# Minibinder edits against a DUF2383 domain-containing protein

The target was the DUF2383 domain-containing protein from Amedibacillus dolichus.

Target sequence: MYQLFIYHTKYEVIAMDKQHQTEELKQLLRGTYIGISVFENLKEHLKSKELKEVFAQILDNFKTHERALAALVIAQHEEVPRDLGMQGKLSQLMQAIKSMTLTSDKEILSEALKALKMADDELKEFTERHYTLREDVEKTVRIMQDDYAGSYHMLHKFSIEFR

Starting binder sequence: MKELDKYGLVVFDSEDEVIEFLEDNGYDVDEYLDNYIDYEDYRSSTLSNDDGKRIVAVIRRVSDDEEEYYVLRIA

The predicted pose of the binder on its target:
Amino acid sequence: MYQLFIYHTKYEVIAMDKQHQTEELKQLLRGTYIGISVFENLKEHLKSKELKEVFAQILDNFKTHERALAALVIAQHEEVPRDLGMQGKLSQLMQAIKSMTLTSDKEILSEALKALKMADDELKEFTERHYTLREDVEKTVRIMQDDYAGSYHMLHKFSIEFR
Amino acid sequence: MKELDKYGLVVFDSEDEVIEFLEDNGYDVDEYLDNYIDYEDYRSSTLSNDDGKRIVAVIRRVSDDEEEYYVLRIA
Repeated sequence: MYQLFIYHTKYEVIAMDKQHQTEELKQLLRGTYIGISVFENLKEHLKSKELKEVFAQILDNFKTHERALAALVIAQHEEVPRDLGMQGKLSQLMQAIKSMTLTSDKEILSEALKALKMADDELKEFTERHYTLREDVEKTVRIMQDDYAGSYHMLHKFSIEFR
Repeated sequence: MKELDKYGLVVFDSEDEVIEFLEDNGYDVDEYLDNYIDYEDYRSSTLSNDDGKRIVAVIRRVSDDEEEYYVLRIA
């Protein structure tokens, strides 16, 4: 009896998890729109050519993430969202940056590191909320995590050099 | 020759390049041309070849006069 009850509950959790996974995939996609906006804005204020080149690469990563996530949403027979959404720490950072006076590359780098951490945290929360991930989703998310870690590491090296 | 990246993604400059990729990898071009889902900002096809490899082929409007073509391997 106890074993059978556990199996029924597990199937209900898996079904709800898959239903929620599609909607949360759209939220990850919206996160890439926000990340692009943040890094475009921050890059605009940079003075260092070397940092501009690094930010351009980070932007290219976000755009690749967007394409991959959009195709995964499409593969689920879902419409790709066009809006940025209004929730989450990264969205709040995007809005705050628009009103900031950014006068130094050191300050810009600090905000970029915050943004990458927030994006990484959102991705971790996505994986922790789901009992299982589809193989194609799991692959994409793992590569995104590696890209965020690599970008963070590179920018953190620059932040140490400013000291 | 364009190749899939670490995501299983490849971006093309034209639909002709998409069709060449489909032919080279054993996907049914007639299925791609005839059976698609059309939305306001994009058109897509999900295809499988004889090896069971599945892709999503996407045409996405970037601006009023510019389209982007890409394929993602999903299985």

All structures and outcomes described here were computed predictions, and none was measured in an experiment.

## E68K

E68, on strand 4 of the binder, lay against target R67 and formed a salt bridge with it. With E68K installed, the design was predicted to be a far inferior binder to the starting one. No reliable bound pose emerged. The edit probably turned attraction to the arginine into repulsion, and the starting sequence remained the working design.

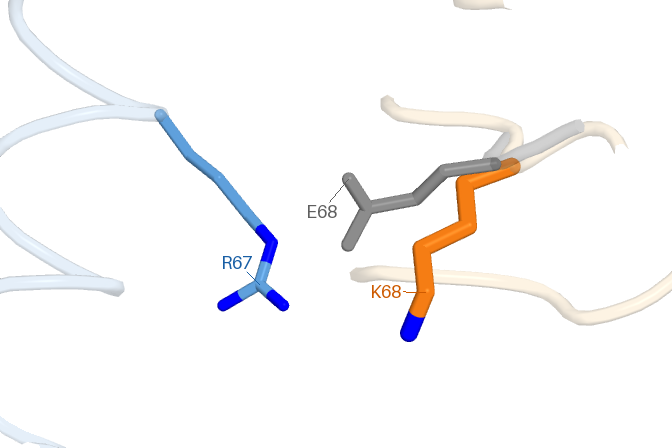
E68K laid onto the earlier pose, with the old side chain in gray, the new one in orange and target R67 in blue. Here and below, any dashes link polar atoms that lie close in one sampled model; the description keeps to bonds found in a majority of the models.

## G8Q

Binder G8, on strand 1, only grazed target K139. The modelled interaction between the target and the G8Q variant suffered. Glutamine likewise only grazed K139, while binder L9 gained contact with target A68 and binder E68 stopped packing against target R67. These shifts did not clearly explain the loss, though the backbone may have needed glycine's flexibility.

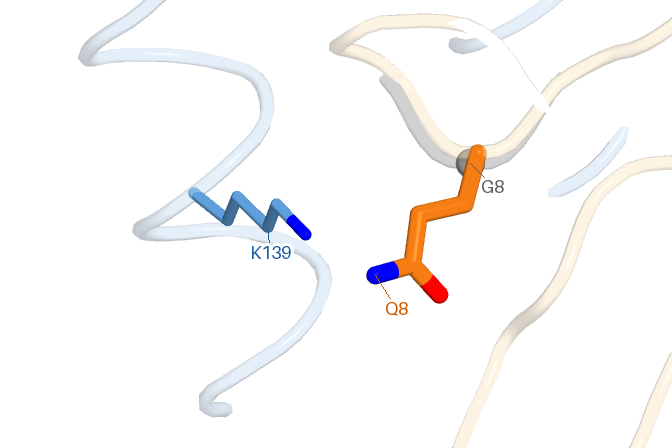
G8Q beside target K139.

## S44A

Binder S44, on strand 2, rested against target I74. Introduced into the working design, S44A produced a large gain in predicted binding and was carried forward.

Alanine kept the I74 contact. Binder Y39 gained packing against target I74 and E78 and a hydrogen bond to the target's H77 backbone. Meanwhile, binder Y42 lost its hydrogen bond to the target's V80 backbone, and binder V56 lost contact with target I74 and A75. A methyl group probably suited the nonpolar isoleucine better than a hydroxyl, which is costly to bury without a partner.

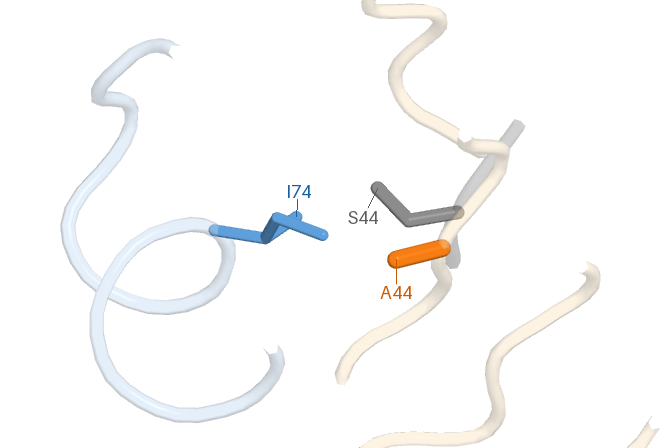
S44A beside target I74.

## Y7F

Y7, in a binder loop, touched target T64, H65 and I143 and formed hydrogen bonds to H65 and D147. Y7F left predicted affinity about as it was and was not adopted. Phenylalanine lost both hydrogen bonds but kept the packing and added target T140 and M144. The broader packing may have offset the missing hydroxyl.

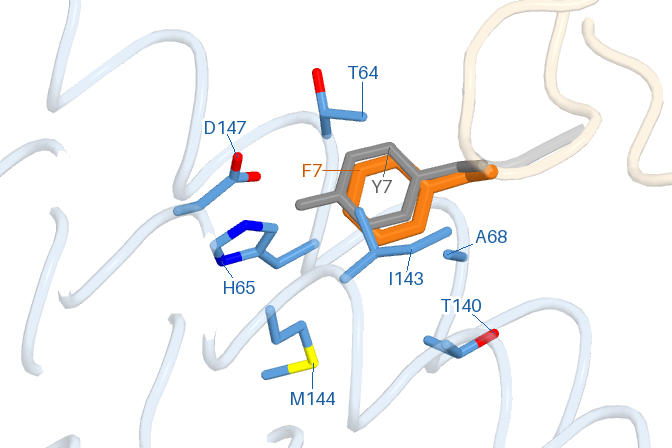
Y7F among target T64, H65, T140, I143, M144 and D147.

## T46S

Binder T46, on strand 2, made only glancing contact with target A75. With T46S in place, the binder was predicted to be inferior to the working design. Serine had no lasting target contact, binder Y39 lost its hydrogen bond to the target's H77 backbone, and binder V56 reached target A75. Beta-branched residues favor strands, so threonine may have helped by steadying the sheet.

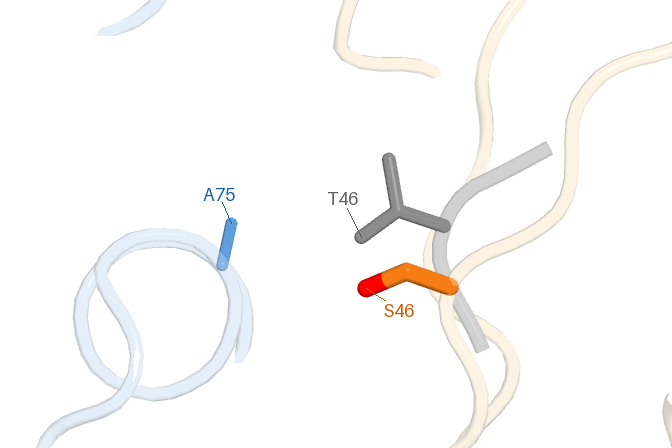
T46S near target A75.

## L9H

Binder L9, on strand 1, leaned against target R67. The computed interaction between the target and the L9H variant suffered badly, and the variant could not be placed with confidence. A polar ring was probably a poor substitute for leucine against the aliphatic stem of the arginine, in shape as well as chemistry.

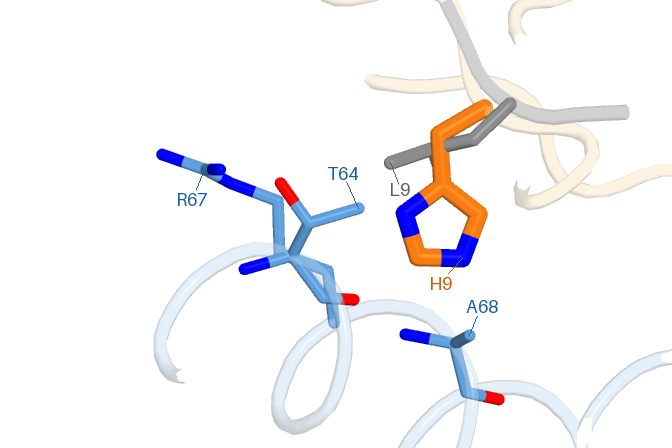
L9H laid onto the earlier pose, with target T64, R67 and A68.

## E68K

In the working design, which now carried S44A, binder E68 still packed against target R67 and formed the salt bridge. Introduced here, E68K produced a large loss in predicted binding. Lysine made no stable target contact. Binder Y39 also lost target I74 and E78, and binder Y42 lost target A70, suggesting that breaking this charge pair loosened other parts of the interface.

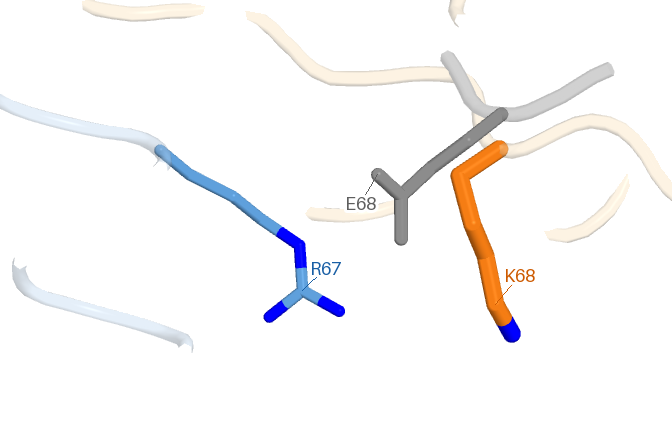
E68K near target R67.

## V58R

Binder V58, on strand 3, just brushed target A71. V58R sharply weakened predicted affinity and left no dependable pose. Although valine made little direct contact, it probably occupied a space too tight and nonpolar for a long, charged side chain.

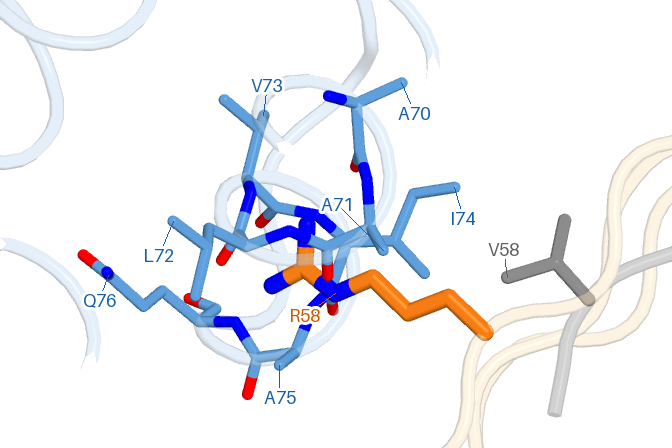
V58R laid onto the earlier pose, with target residues A70 through Q76.

## V56A

Binder V56, also on strand 3, sat against target A71. With V56A installed, the design was expected to be a much poorer binder. Its position on the target was uncertain. Removing two methyl groups may have left a gap against the target helix, weakened the strand, or both.

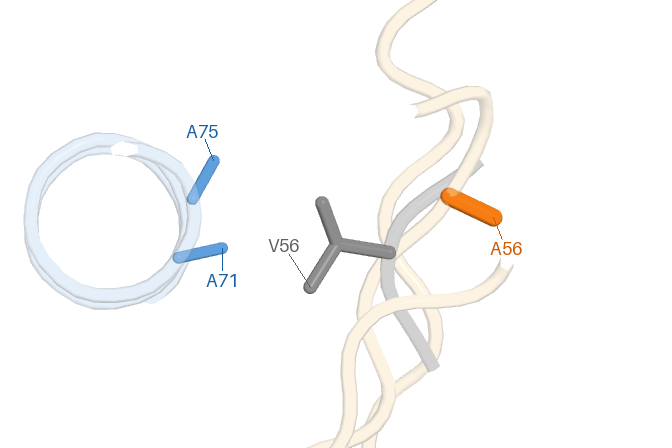
V56A with target A71 and A75.

## I37T

I37, in a binder loop, lightly touched target H77. The predicted interaction between the target and the I37T variant was essentially unaffected, and the edit was not kept. Threonine held no steady contact, binder V56 gained target A75, and binder Y39 lost its hydrogen bond to the target's H77 backbone. The nonpolar bulk of isoleucine apparently contributed little here.

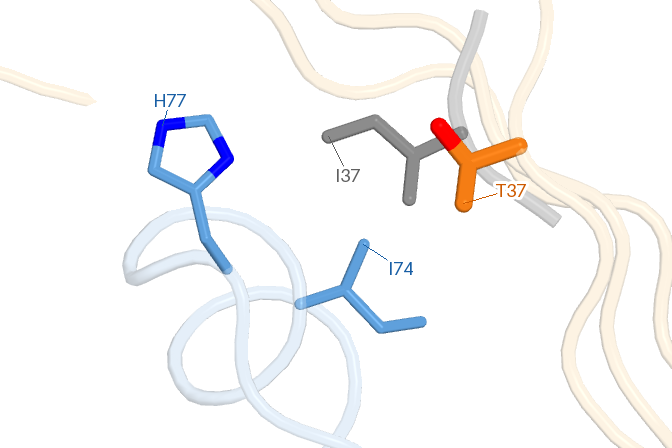
I37T near target I74 and H77.

## A44E

Binder A44, the alanine introduced on strand 2, packed against target I74. Placed in the working design, A44E produced a large loss in computed binding, with no trustworthy pose. Glutamate probably forced both bulk and charge against the isoleucine. Together with the serine result, this pointed to a preference for a small, nonpolar side chain.

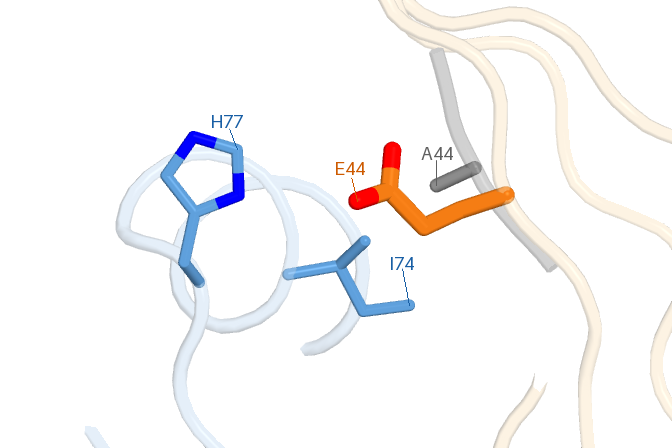
A44E with target I74 and H77.

## I37E

Binder position 37 still held isoleucine, in marginal contact with target H77. I37E improved predicted affinity and joined S44A in the working design.

Glutamate packed against target H77 and formed a hydrogen bond to it. Binder Y7 gained target T140, while binder Y39 lost its hydrogen bond to the H77 backbone. The carboxylate probably supplied a polar partner for the histidine, which isoleucine could not offer and threonine was too short to provide.

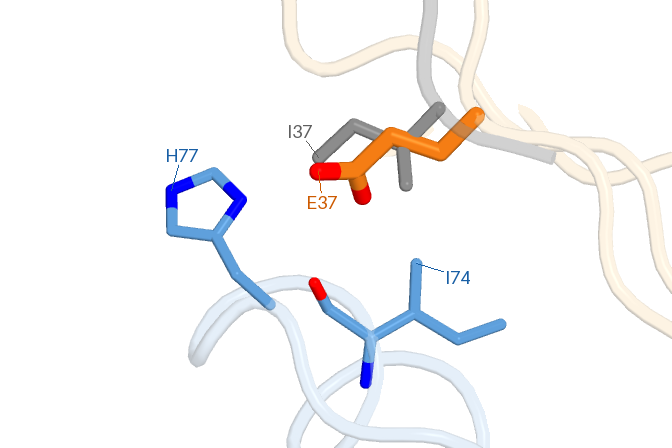
I37E near target I74 and H77.

## Y7F

Binder Y7 now touched target T64, H65, T140 and I143, with hydrogen bonds to H65 and D147. With Y7F installed on this background, the binder was predicted to be roughly equivalent, so tyrosine stayed. Phenylalanine again gave up the hydrogen bonds and reached target M144, suggesting that the hydroxyl was dispensable while the site remained filled.

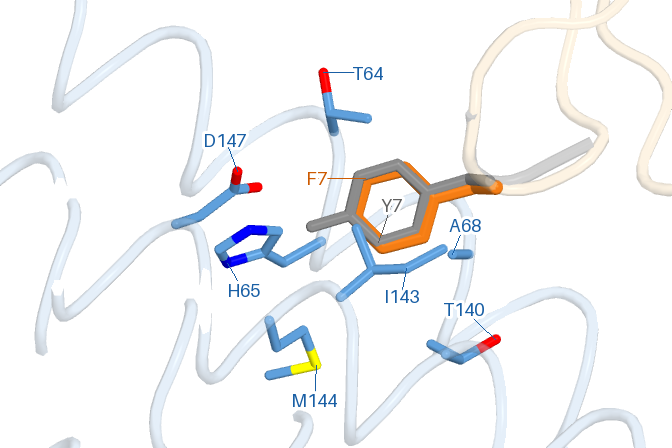
Y7F with target T64, H65, T140, I143, M144 and D147.

## E40Y

E40, in a binder loop, lay against target R82 and formed a salt bridge with it, but also sat near the like charge of target E79. The modelled interaction between the target and the E40Y variant suffered.

Tyrosine kept only the packing against R82. Binder L9 and E37 stopped packing against target A68 and H77, respectively, and binder R54 approached the like-charged target R134. Binder A75 gained packing and a backbone hydrogen bond with target D136. The salt bridge was probably worth more than the relief from E79 repulsion, although the other shifts may have contributed.

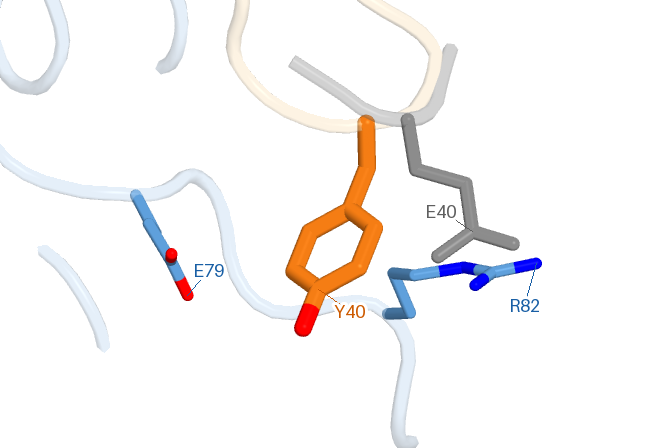
E40Y with target E79 and R82.

## Y7M

Binder Y7 retained its packing against target T64, H65, T140 and I143 and its hydrogen bonds to H65 and D147. Introduced into the working design, Y7M produced no clear net change in predicted binding and was not carried forward.

Methionine touched target A68, T140 and I143, while binder L9 lost A68. Binder A75 again engaged target D136, and binder R54 neared target R134. A sizeable hydrophobic side chain seemed sufficient at position 7, even without an aromatic ring.

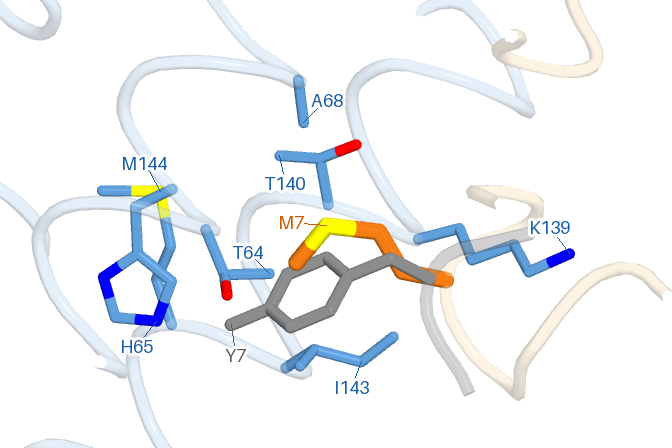
Y7M among target T64, H65, A68, T140 and I143.

## L9F

Binder L9 was in contact with target R67 and A68. L9F greatly weakened predicted affinity. Phenylalanine touched target T64 and R67, and packing was lost between binder Y7 and target T140, binder E68 and target R67, and binder L72 and target L72. As with histidine, a rigid ring probably fitted poorly where leucine had nestled among its neighbors.

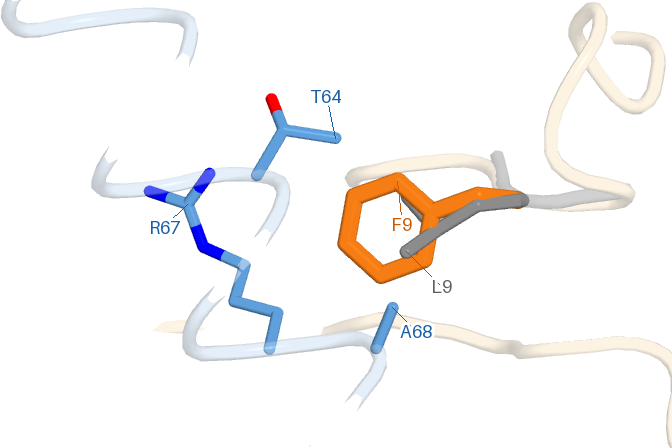
L9F with target T64, R67 and A68.

## R60I

Binder R60, on strand 3, formed a salt bridge with target E66. With R60I installed, the design was predicted to be a far inferior binder, and no convincing pose was found. Isoleucine generally suits strands but cannot pair with glutamate, so the missing charge interaction was the likely cause.

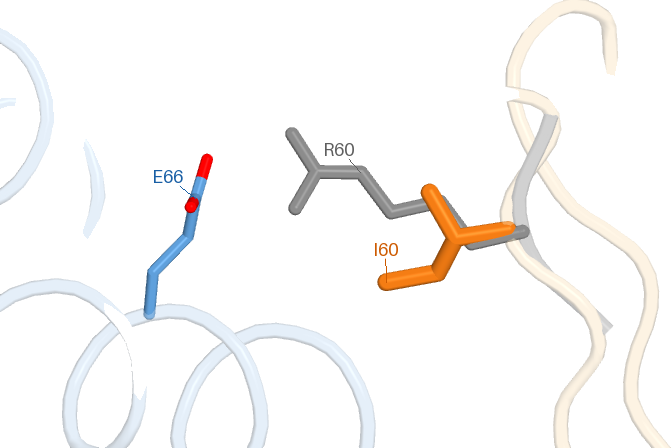
R60I laid onto the earlier pose, with target E66.

## D41N

D41, in a binder loop, formed a salt bridge with target R82. The computed interaction between the target and the D41N variant was largely unaffected, and aspartate was retained. Asparagine only skimmed R82. Neighboring binder E40, which paired with the same arginine, may have made this second charge redundant.

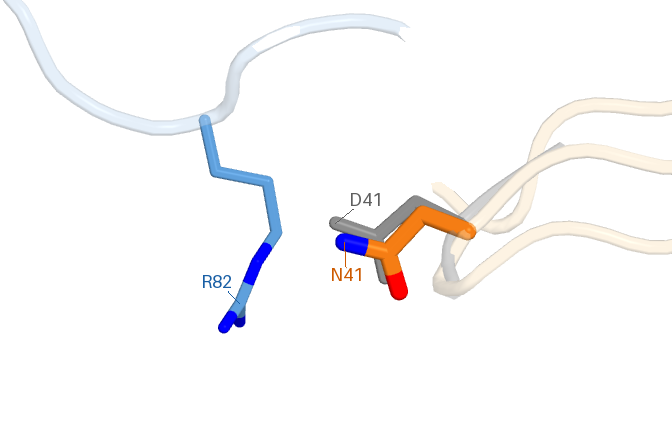
D41N near target R82.

## Final design: I37E/S44A

The best design overall carried I37E/S44A and was predicted to bind far better than the starting binder, with a confidently modelled interface. S44A gave the large gain, and I37E added a further improvement.

Final binder sequence: MKELDKYGLVVFDSEDEVIEFLEDNGYDVDEYLDNYEDYEDYRASTLSNDDGKRIVAVIRRVSDDEEEYYVLRIA

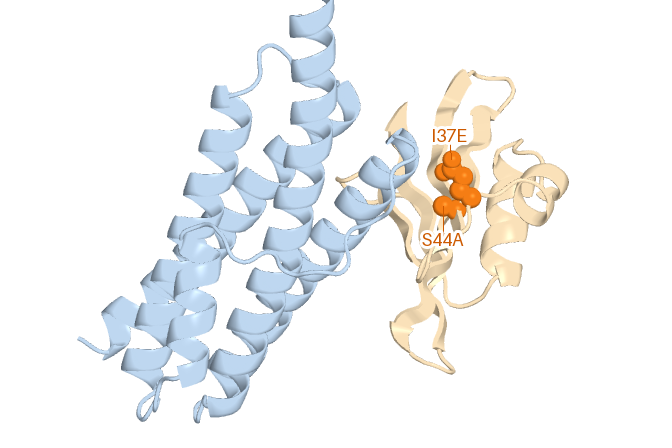
The whole final complex, with the target in pale blue, the binder in pale orange and the I37E/S44A side chains as orange spheres.

## What the target wants from a binder

The predictions favored closely fitted nonpolar side chains where the binder's strands met the target helix. These were alanine at binder position 44 against target I74, valine at 56 against target A71, and leucine at 9 against target R67 and A68. Binder position 7 accepted tyrosine, phenylalanine or methionine against target T140 and I143. Binder K6, V11, Y39, Y42, Y70 and L72 also made contacts, but their preferences were not tested.

Around this core, the predictions favored complementary polar partners: binder E68 for target R67, binder R60 for target E66, binder E40 for target R82 and binder E37 for target H77. The charge on binder D41 appeared optional.

On the binder, the predictions argued against reversing the charge at 68, removing it at 40 or 60, placing long charged residues at 44 or 58, putting rings at 9, and shrinking V56. They also favored keeping binder G8 and T46, even though both had little direct contact with the target.